# Nanobody variants against Vibrio RaiA

The starting design was a nanobody that sat along a helix of the Vibrio ribosome-associated translation inhibitor RaiA, with all three CDR loops in contact.

Target sequence: MIKINSNSLEVTDAIRAHADKVIGKISEHFHMDSANISYSAEGSQFKAVIEFRSGKLQATGTATDHDLYKALTDSANKVERQLKDQKEKSL

Starting design: DVQLVESGGGLVQPGGSLRLSCAASGRTSGLTAMGWFRQAPGKEREFIGAIGIYTGSPYYAVSEKGRFTISRDNSKNTLYLQMNSLRPEDTAVYYCAAMRFTDGPTSLSSKPYWGQGTLVTVSS

Modelled complex:
Amino acid sequence: MIKINSNSLEVTDAIRAHADKVIGKISEHFHMDSANISYSAEGSQFKAVIEFRSGKLQATGTATDHDLYKALTDSANKVERQLKDQKEKSL
Amino acid sequence: DVQLVESGGGLVQPGGSLRLSCAASGRTSGLTAMGWFRQAPGKEREFIGAIGIYTGSPYYAVSEKGRFTISRDNSKNTLYLQMNSLRPEDTAVYYCAAMRFTDGPTSLSSKPYWGQGTLVTVSS
Repeated sequence: MIKINSNSLEVTDAIRAHADKVIGKISEHFHMDSANISYSAEGSQFKAVIEFRSGKLQATGTATDHDLYKALTDSANKVERQLKDQKEKSL
Repeated sequence: DVQLVESGGGLVQPGGSLRLSCAASGRTSGLTAMGWFRQAPGKEREFIGAIGIYTGSPYYAVSEKGRFTISRDNSKNTLYLQMNSLRPEDTAVYYCAAMRFTDGPTSLSSKPYWGQGTLVTVSS
């Protein structure tokens, strides 16, 4: 199940569409059991955090950028890299 | 690698309703959105609307007047189009589409998939 949260910013349709894109990319290779997406303003930048679980695998990606959508994308890329590394270590 | 099969088309009288279905099969993991288009004879394919796979958020074309509703059954990988108050101008082949995004670190590329289409004829 996917949840999108922000205490300081509105969750817009554009953010929801972007969430579908980045979660879809991860889900191509890792079945989504759950994902939690959060973001907030930090000064002049945005911080994004994505938690993703696929069976025994789980990962958390964090990124900051002046562009919220880039922060979300970078967070998702870190999640995907962590999941790939965990899968390869399991042999 | 994704197969989309539309169904539910047919002949309906003006003012009537019709529900179209689109079943997705094959490698469906990683799809980001599914949607509906239509193409009337001699015209370009026209976007109707789409729904986000993970968020469930629907989006409709600006020209859409609220007569059509898009929904999806996650357990069956099936997309629906409920069409109400049908008019002769709605006569068209209706296509299901699905979208997948892949790319490098900072941008996404789309790859669309199309169904065969289902014919809807609105006529007395």

None of these binders was made or assayed, so structures and binding effects alike are predictions. Numbering is sequential along each chain and follows no antibody scheme.

In CDR2, Tyr54 lay against target Ile2, Asp20, Ile23, Gly24, Ser27 and Met32, its backbone hydrogen-bonded to Asp20. Binder Thr55 also bonded to Asp20 and touched target Arg16, while binder Tyr59 bonded to the target backbone at Asp13 and Ala17. In CDR1, Thr32 rested on target Asp20 and Lys21. In CDR3, Arg100 formed a salt bridge with target Glu28, and Phe101 leaned on target Lys21.

Each candidate was compared with the parent sequence, meaning the best design up to that point.

## 1. T55N/F101V

With T55N/F101V, predicted affinity fell sharply. The candidate could not be placed reliably on the target. Asparagine may have disturbed binder Thr55's hydrogen bonds to target Asp20, and valine offered less surface than Phe101 to target Lys21, but the two effects could not be separated.

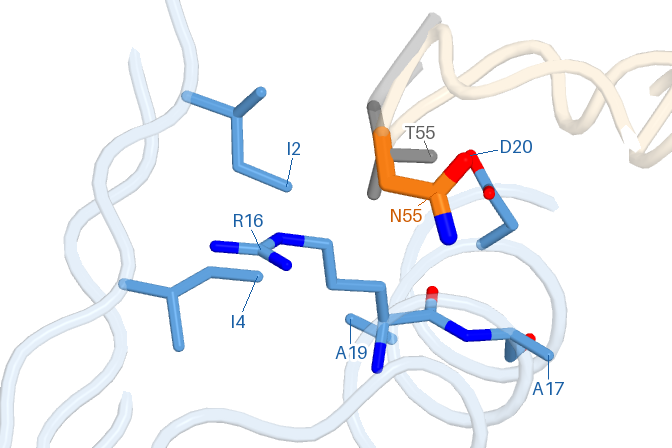
T55N laid onto the parent pose near target Arg16 and Asp20, with the old side chain gray, the new one orange and target residues blue. Each close-up shows one of several predicted models, with close polar atoms joined by dashes; a bond that most other predictions lack is treated as absent in the text.

## 2. R27L/I53L/Y54H

R27L/I53L/Y54H made a much poorer predicted binder, with no dependable pose. Binder Arg27 and Ile53 had only grazed target Glu28 and Asp20, respectively. That made Y54H the likeliest cause, since it offered a smaller, more polar ring to target Ile2, Ile23 and Met32.

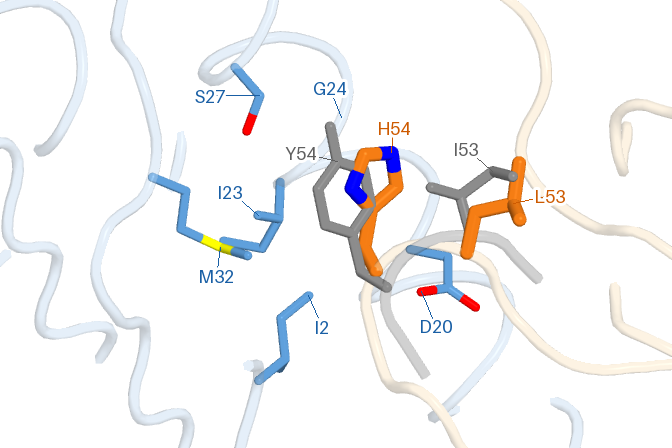
Y54H and I53L with target Ile2, Asp20, Ile23 and Met32.

## 3. T32S/G104K

T32S/G104K was expected to help, and it became the parent sequence. Binder Ser32 kept the contacts with target Asp20 and Lys21 without threonine's methyl group, while CDR3 position 104 made no lasting contact before or after. Binder Phe101 gained target Gly24 and Glu28, and binder Arg100 lost its close packing against Glu28. CDR3 may have settled differently, though neither edit was tried alone.

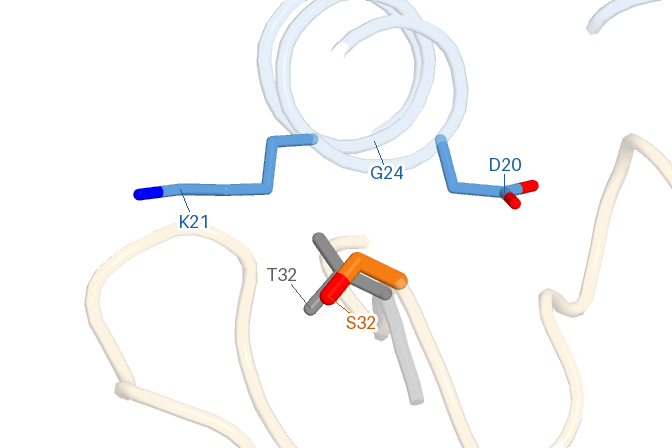
T32S beside target Asp20, Lys21 and Gly24.

## 4. S29P/Y54F

The modelled interface improved with S29P/Y54F, and both edits were carried forward. In CDR1, Pro29 lay against target Glu28 as serine had. Binder Phe54 gave up tyrosine's contact and hydrogen bond with target Ser27 but kept its other partners. A mostly nonpolar patch may suit a ring without a hydroxyl, although proline could also have helped by stiffening CDR1.

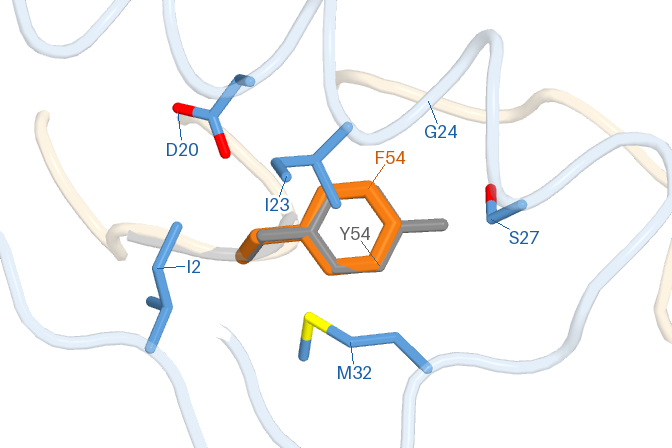
Y54F among target Ile2, Ile23, Ser27 and Met32.

## 5. G30D/F54M

G30D/F54M was expected to hurt badly, and no clear binding mode emerged. Gly30 in CDR1 had skimmed target Gly24, Ser27 and Glu28, so aspartate may have met crowding and a like charge. Methionine kept binder position 54 nonpolar but replaced a flat ring with a flexible chain.

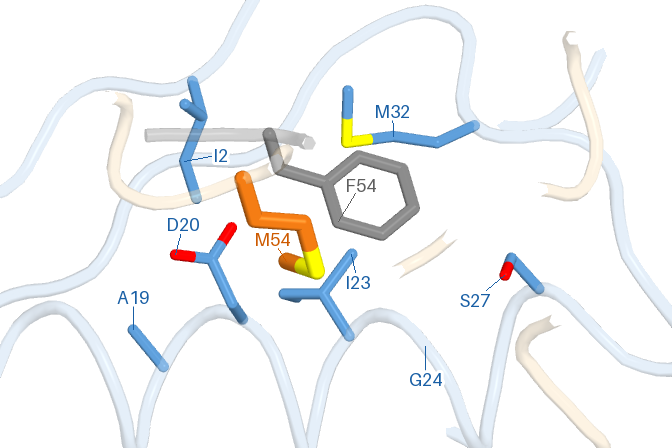
F54M on the parent pose, near target Ile2, Ile23 and Met32.

## 6. G52A/F54Y/F101Y

Predicted affinity dropped steeply with G52A/F54Y/F101Y, leaving the pose uncertain. Tyrosine had been tolerated at binder position 54 earlier, which pointed toward the other edits. Alanine added bulk where Gly52 of CDR2 approached target Asp20, and Tyr101 added a hydroxyl to a ring that had lain along target Lys21, Gly24, Lys25 and Glu28.

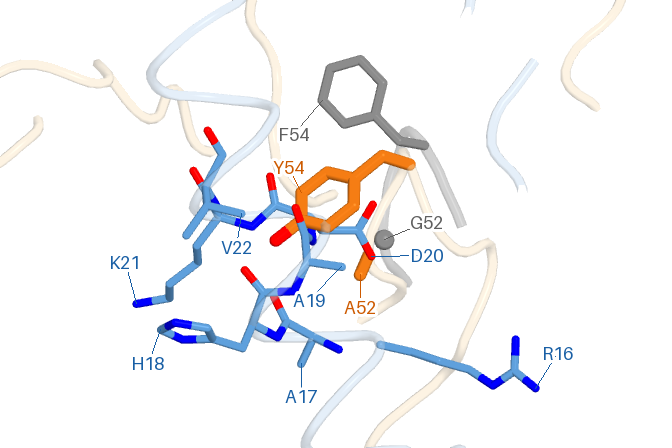
F54Y and G52A on the parent pose, near target Ala17, Asp20 and Lys21.

## 7. F54K/D103W

The modelled interface deteriorated severely with F54K/D103W, and the nanobody found no reliable position. Lysine at binder position 54 probably suited nonpolar target Ile2, Ile23 and Met32 poorly. Tryptophan also added considerable bulk in CDR3, where Asp103 had only brushed target Lys21.

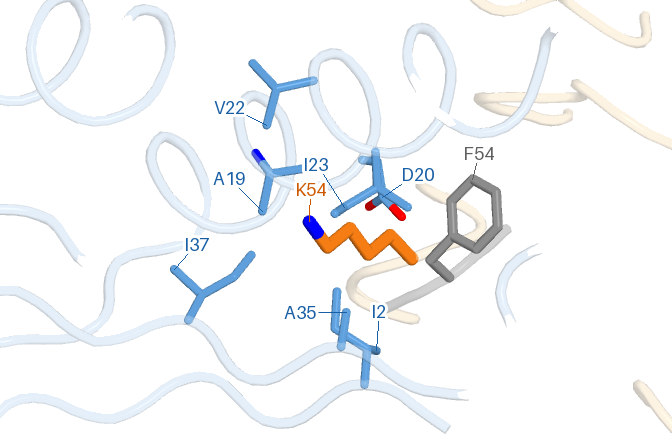
F54K on the parent pose, near target Ile2, Asp20 and Ile23.

## 8. G52N/F101D

G52N/F101D was a far poorer predicted binder and adopted a different pose. Binder Asn52 met target Tyr69, outside the original site, while Asp101 kept none of Phe101's contacts along the helix. Replacing a ring with a carboxylate near target Glu28 may have helped dislodge the nanobody.

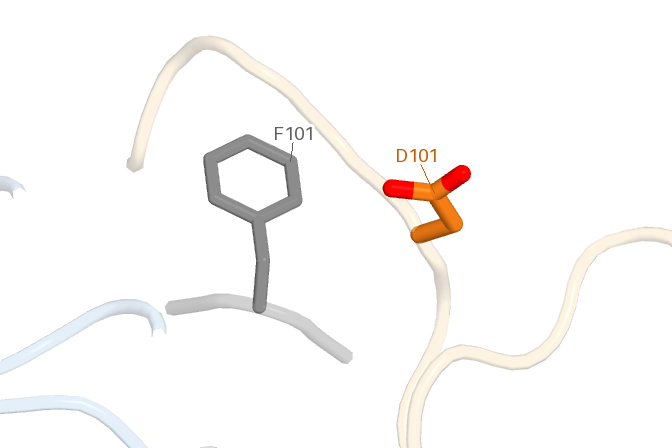
F101D with the old binder laid onto the new pose and no target residue close enough to draw.

## 9. P29V/L31V/F54P

With P29V/L31V/F54P, predicted affinity fell a long way and the placement became unreliable. Binder Pro29 had contacted target Glu28, and Leu31 had lightly touched target Gly24 and Ser27. F54P was plausibly the costliest edit, because proline lacks both the aromatic ring and a backbone NH to offer target Asp20.

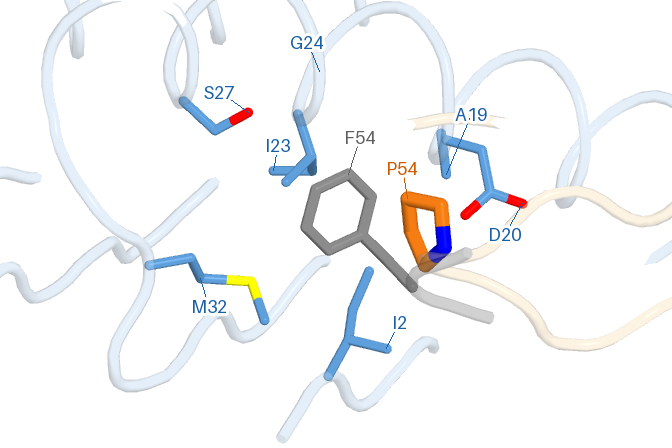
F54P on the parent pose, near target Asp20, Ile23 and Met32.

## 10. G30H/S57T/F101L

G30H/S57T/F101L was expected to hurt greatly, and it gave no settled pose. Histidine enlarged binder position 30 close to the helix, threonine added a branch where CDR2's Ser57 met target Arg16, and leucine removed the ring of binder Phe101. Any of these could have spoiled the fit.

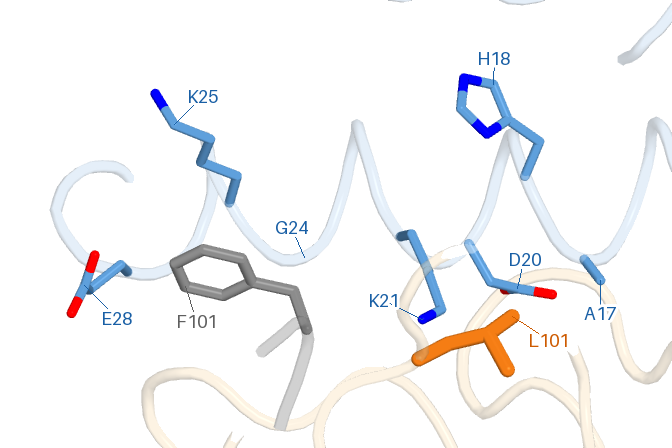
F101L on the parent pose, near target Lys21, Gly24, Lys25 and Glu28.

## 11. P29S/T102S/K111Y

Predicted affinity rose sharply with P29S/T102S/K111Y, which became the parent sequence. The restored binder Ser29 only grazed target Ser27 and Glu28. In CDR3, Ser102 gained a faint touch on target Ala17 and Lys21, and position 111 still had no steady contact.

These contacts alone did not explain the gain. Elsewhere, binder Tyr59 engaged target Asp13 and the Ala17 backbone, and binder Arg100 formed its salt bridge with target Glu28, while binder Phe101 left target Lys21 and Gly24. The edits may have acted indirectly by reseating the loops.

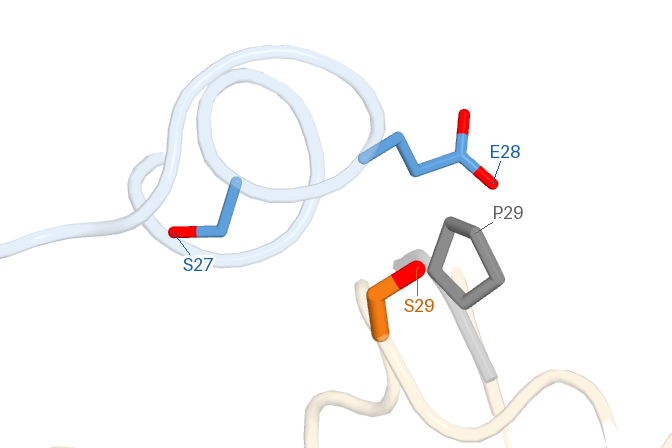
P29S beside target Ser27 and Glu28.

## 12. S32E/F101R

The modelled interface deteriorated markedly with S32E/F101R, and no trustworthy pose remained. Binder Ser32 had rested on target Asp20, so glutamate probably brought like charges together. Binder Arg101 might have paired with target Glu28, but it sacrificed the ring and risked repulsion from target Lys25.

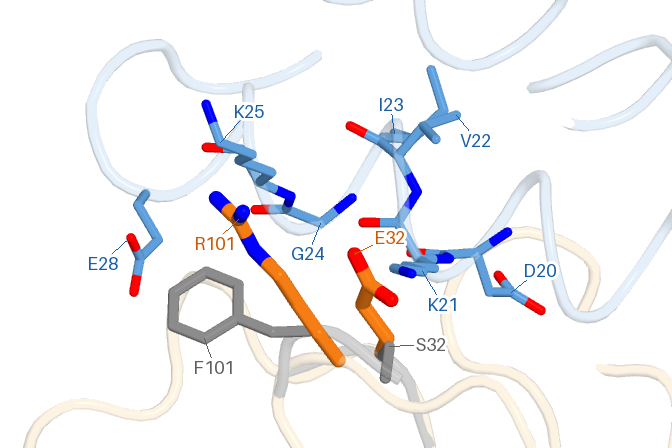
S32E and F101R on the parent pose, near target Asp20, Lys25 and Glu28.

## 13. F54L/D103T

F54L/D103T gave a much poorer predicted binder whose position was unresolved. Leucine may have covered the nonpolar patch less fully than binder Phe54. In this parent, binder Asp103 lay against target Ala17, His18 and Lys21 and hydrogen-bonded to His18, so losing its carboxylate could also have mattered.

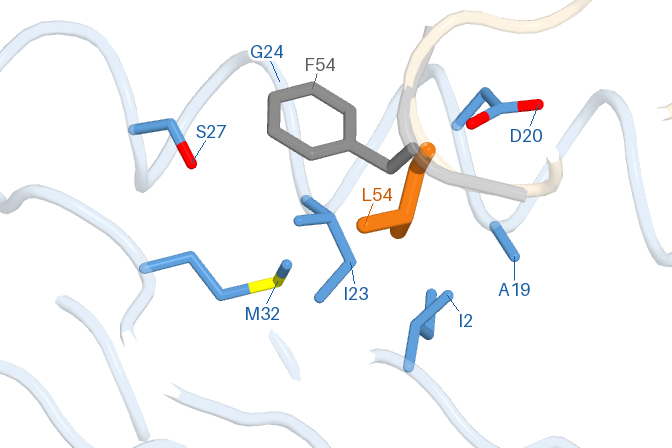
F54L on the parent pose, near target Ile2, Ile23 and Met32.

## 14. S32H/S102D

S32H/S102D was expected to hurt substantially, and the complex lost its defined arrangement. Histidine was probably too large where binder Ser32 met target Asp20, as glutamate may have been. Binder Ser102 had been marginal to target Ala17 and Lys21, but aspartate there put another negative charge beside the binder's own Asp103.

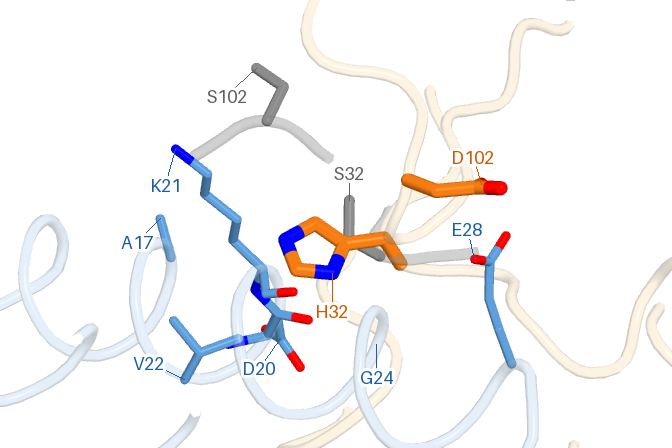
S32H and S102D on the parent pose, near target Ala17, Asp20 and Lys21.

## 15. F54T/Y59R

Predicted affinity fell heavily with F54T/Y59R, with no convincing placement. Threonine was likely too short to span the patch under binder Phe54. Arginine replaced binder Tyr59, which had rested on target Asp13 and bonded to the Ala17 backbone, so two CDR2 anchors changed at once.

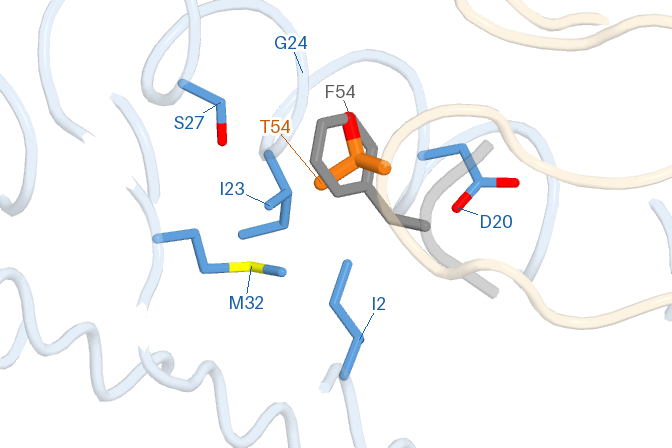
F54T with target Ile2, Ile23, Ser27 and Met32.

## 16. G52R/Y59K/R100Q

G52R/Y59K/R100Q was a far poorer predicted binder and had no secure pose. Glutamine could not keep binder Arg100's salt bridge to target Glu28. The new positive charges in CDR2 might have complemented target Asp13 and Asp20, but they came with added bulk at position 52 and the loss of the Tyr59 ring.

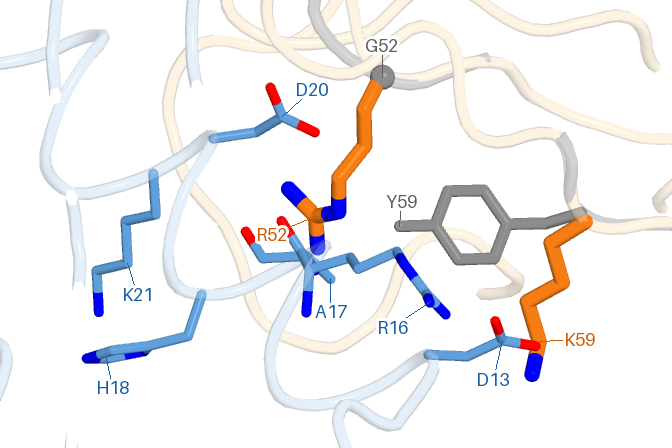
Y59K and G52R on the parent pose, near target Asp13, Ala17 and Asp20.

## 17. G30H/G52T

With G30H/G52T, the modelled interface deteriorated greatly and the pose was left in doubt. Binder Gly30 had skirted target Gly24, Ser27 and Glu28, and binder Gly52 had just reached target Asp20. These glycines may have allowed a close approach or a loop shape that larger residues could not.

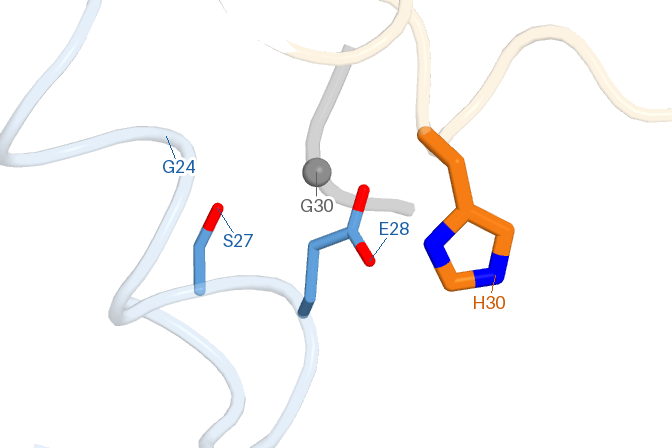
G30H beside target Gly24, Ser27 and Glu28.

## 18. T55S/S109E

T55S/S109E left predicted affinity essentially unchanged, and the parent sequence was kept. Binder Ser55 preserved the hydrogen bonds to target Asp20, while its packing shifted from target Arg16 and Asp20 to Ile2. Binder Phe54 gained a backbone-to-backbone hydrogen bond with Ile2, and CDR3 position 109 stayed out of steady contact. The hydroxyl at position 55 appeared to matter more than the methyl.

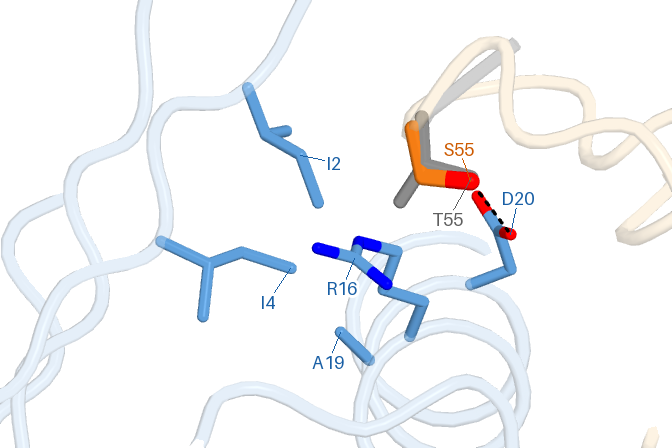
T55S with target Ile2, Arg16 and Asp20.

## 19. R27N/S29N/G52R

R27N/S29N/G52R was expected to hurt severely, and its placement was indeterminate. Binder Arg27 and Ser29 had made only glancing contact around target Glu28. Crowding at binder position 52 seemed the likelier cause despite the nearby opposite charge of target Asp20, since every candidate that replaced this glycine fared badly.

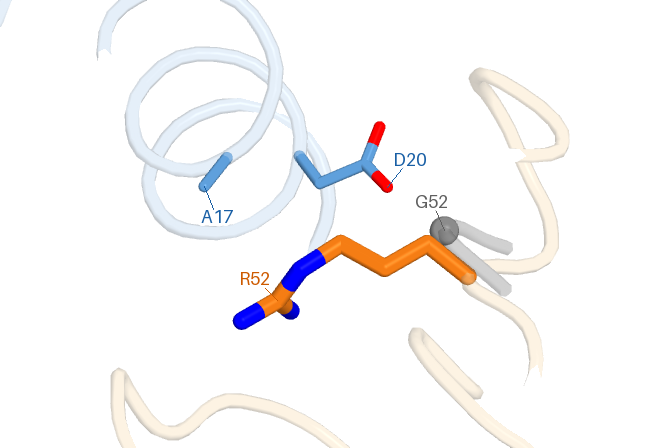
G52R beside target Ala17 and Asp20.

## The resulting design

Candidate 11 was the best overall and a far better predicted binder than the start. It carried T32S/Y54F/T102S/G104K/K111Y, with position 29 back at serine, and its interface was modelled with confidence.

Final sequence: DVQLVESGGGLVQPGGSLRLSCAASGRTSGLSAMGWFRQAPGKEREFIGAIGIFTGSPYYAVSEKGRFTISRDNSKNTLYLQMNSLRPEDTAVYYCAAMRFSDKPTSLSSYPYWGQGTLVTVSS

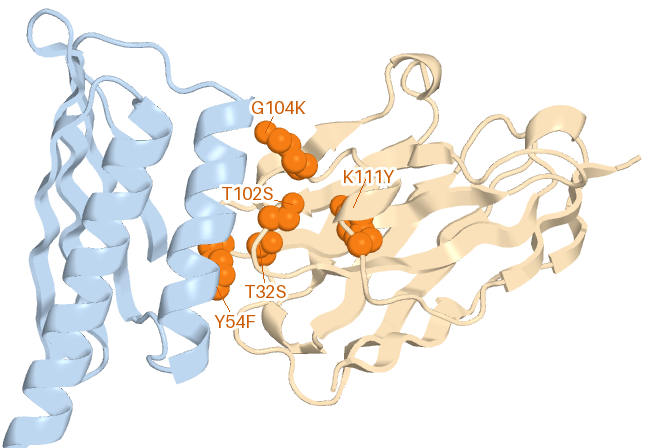
The whole final complex, with the target pale blue, the binder pale orange and side chains that differ from the start as orange spheres.

## What RaiA wants from a binder

The predictions favored an interface centered on CDR2. Binder Phe54 covered the patch around target Ile2, Ile23 and Met32, while the backbone at binder positions 54 and 55 and a small hydroxyl side chain at 55, threonine or serine, hydrogen-bonded to target Asp20. Binder Ser57 and Tyr59 extended the contact to target Arg16, Asp13 and Ala17.

In CDR3, they favored Arg100 paired with target Glu28, Phe101 against target Lys25 and Glu28, Asp103 bonded to target His18, and Pro105 on target Ala17. Close to the helix, small binder residues fared best: glycine at 30 and 52, and serine at 32.

The predictions argued against bulk or charge at those small positions, a nonaromatic residue or histidine at 54, and replacement of Tyr59 or Phe101. Every candidate combined edits, so these preferences were inferred from recurring patterns, the most consistent being to keep glycine at 52 and phenylalanine at 54 and 101.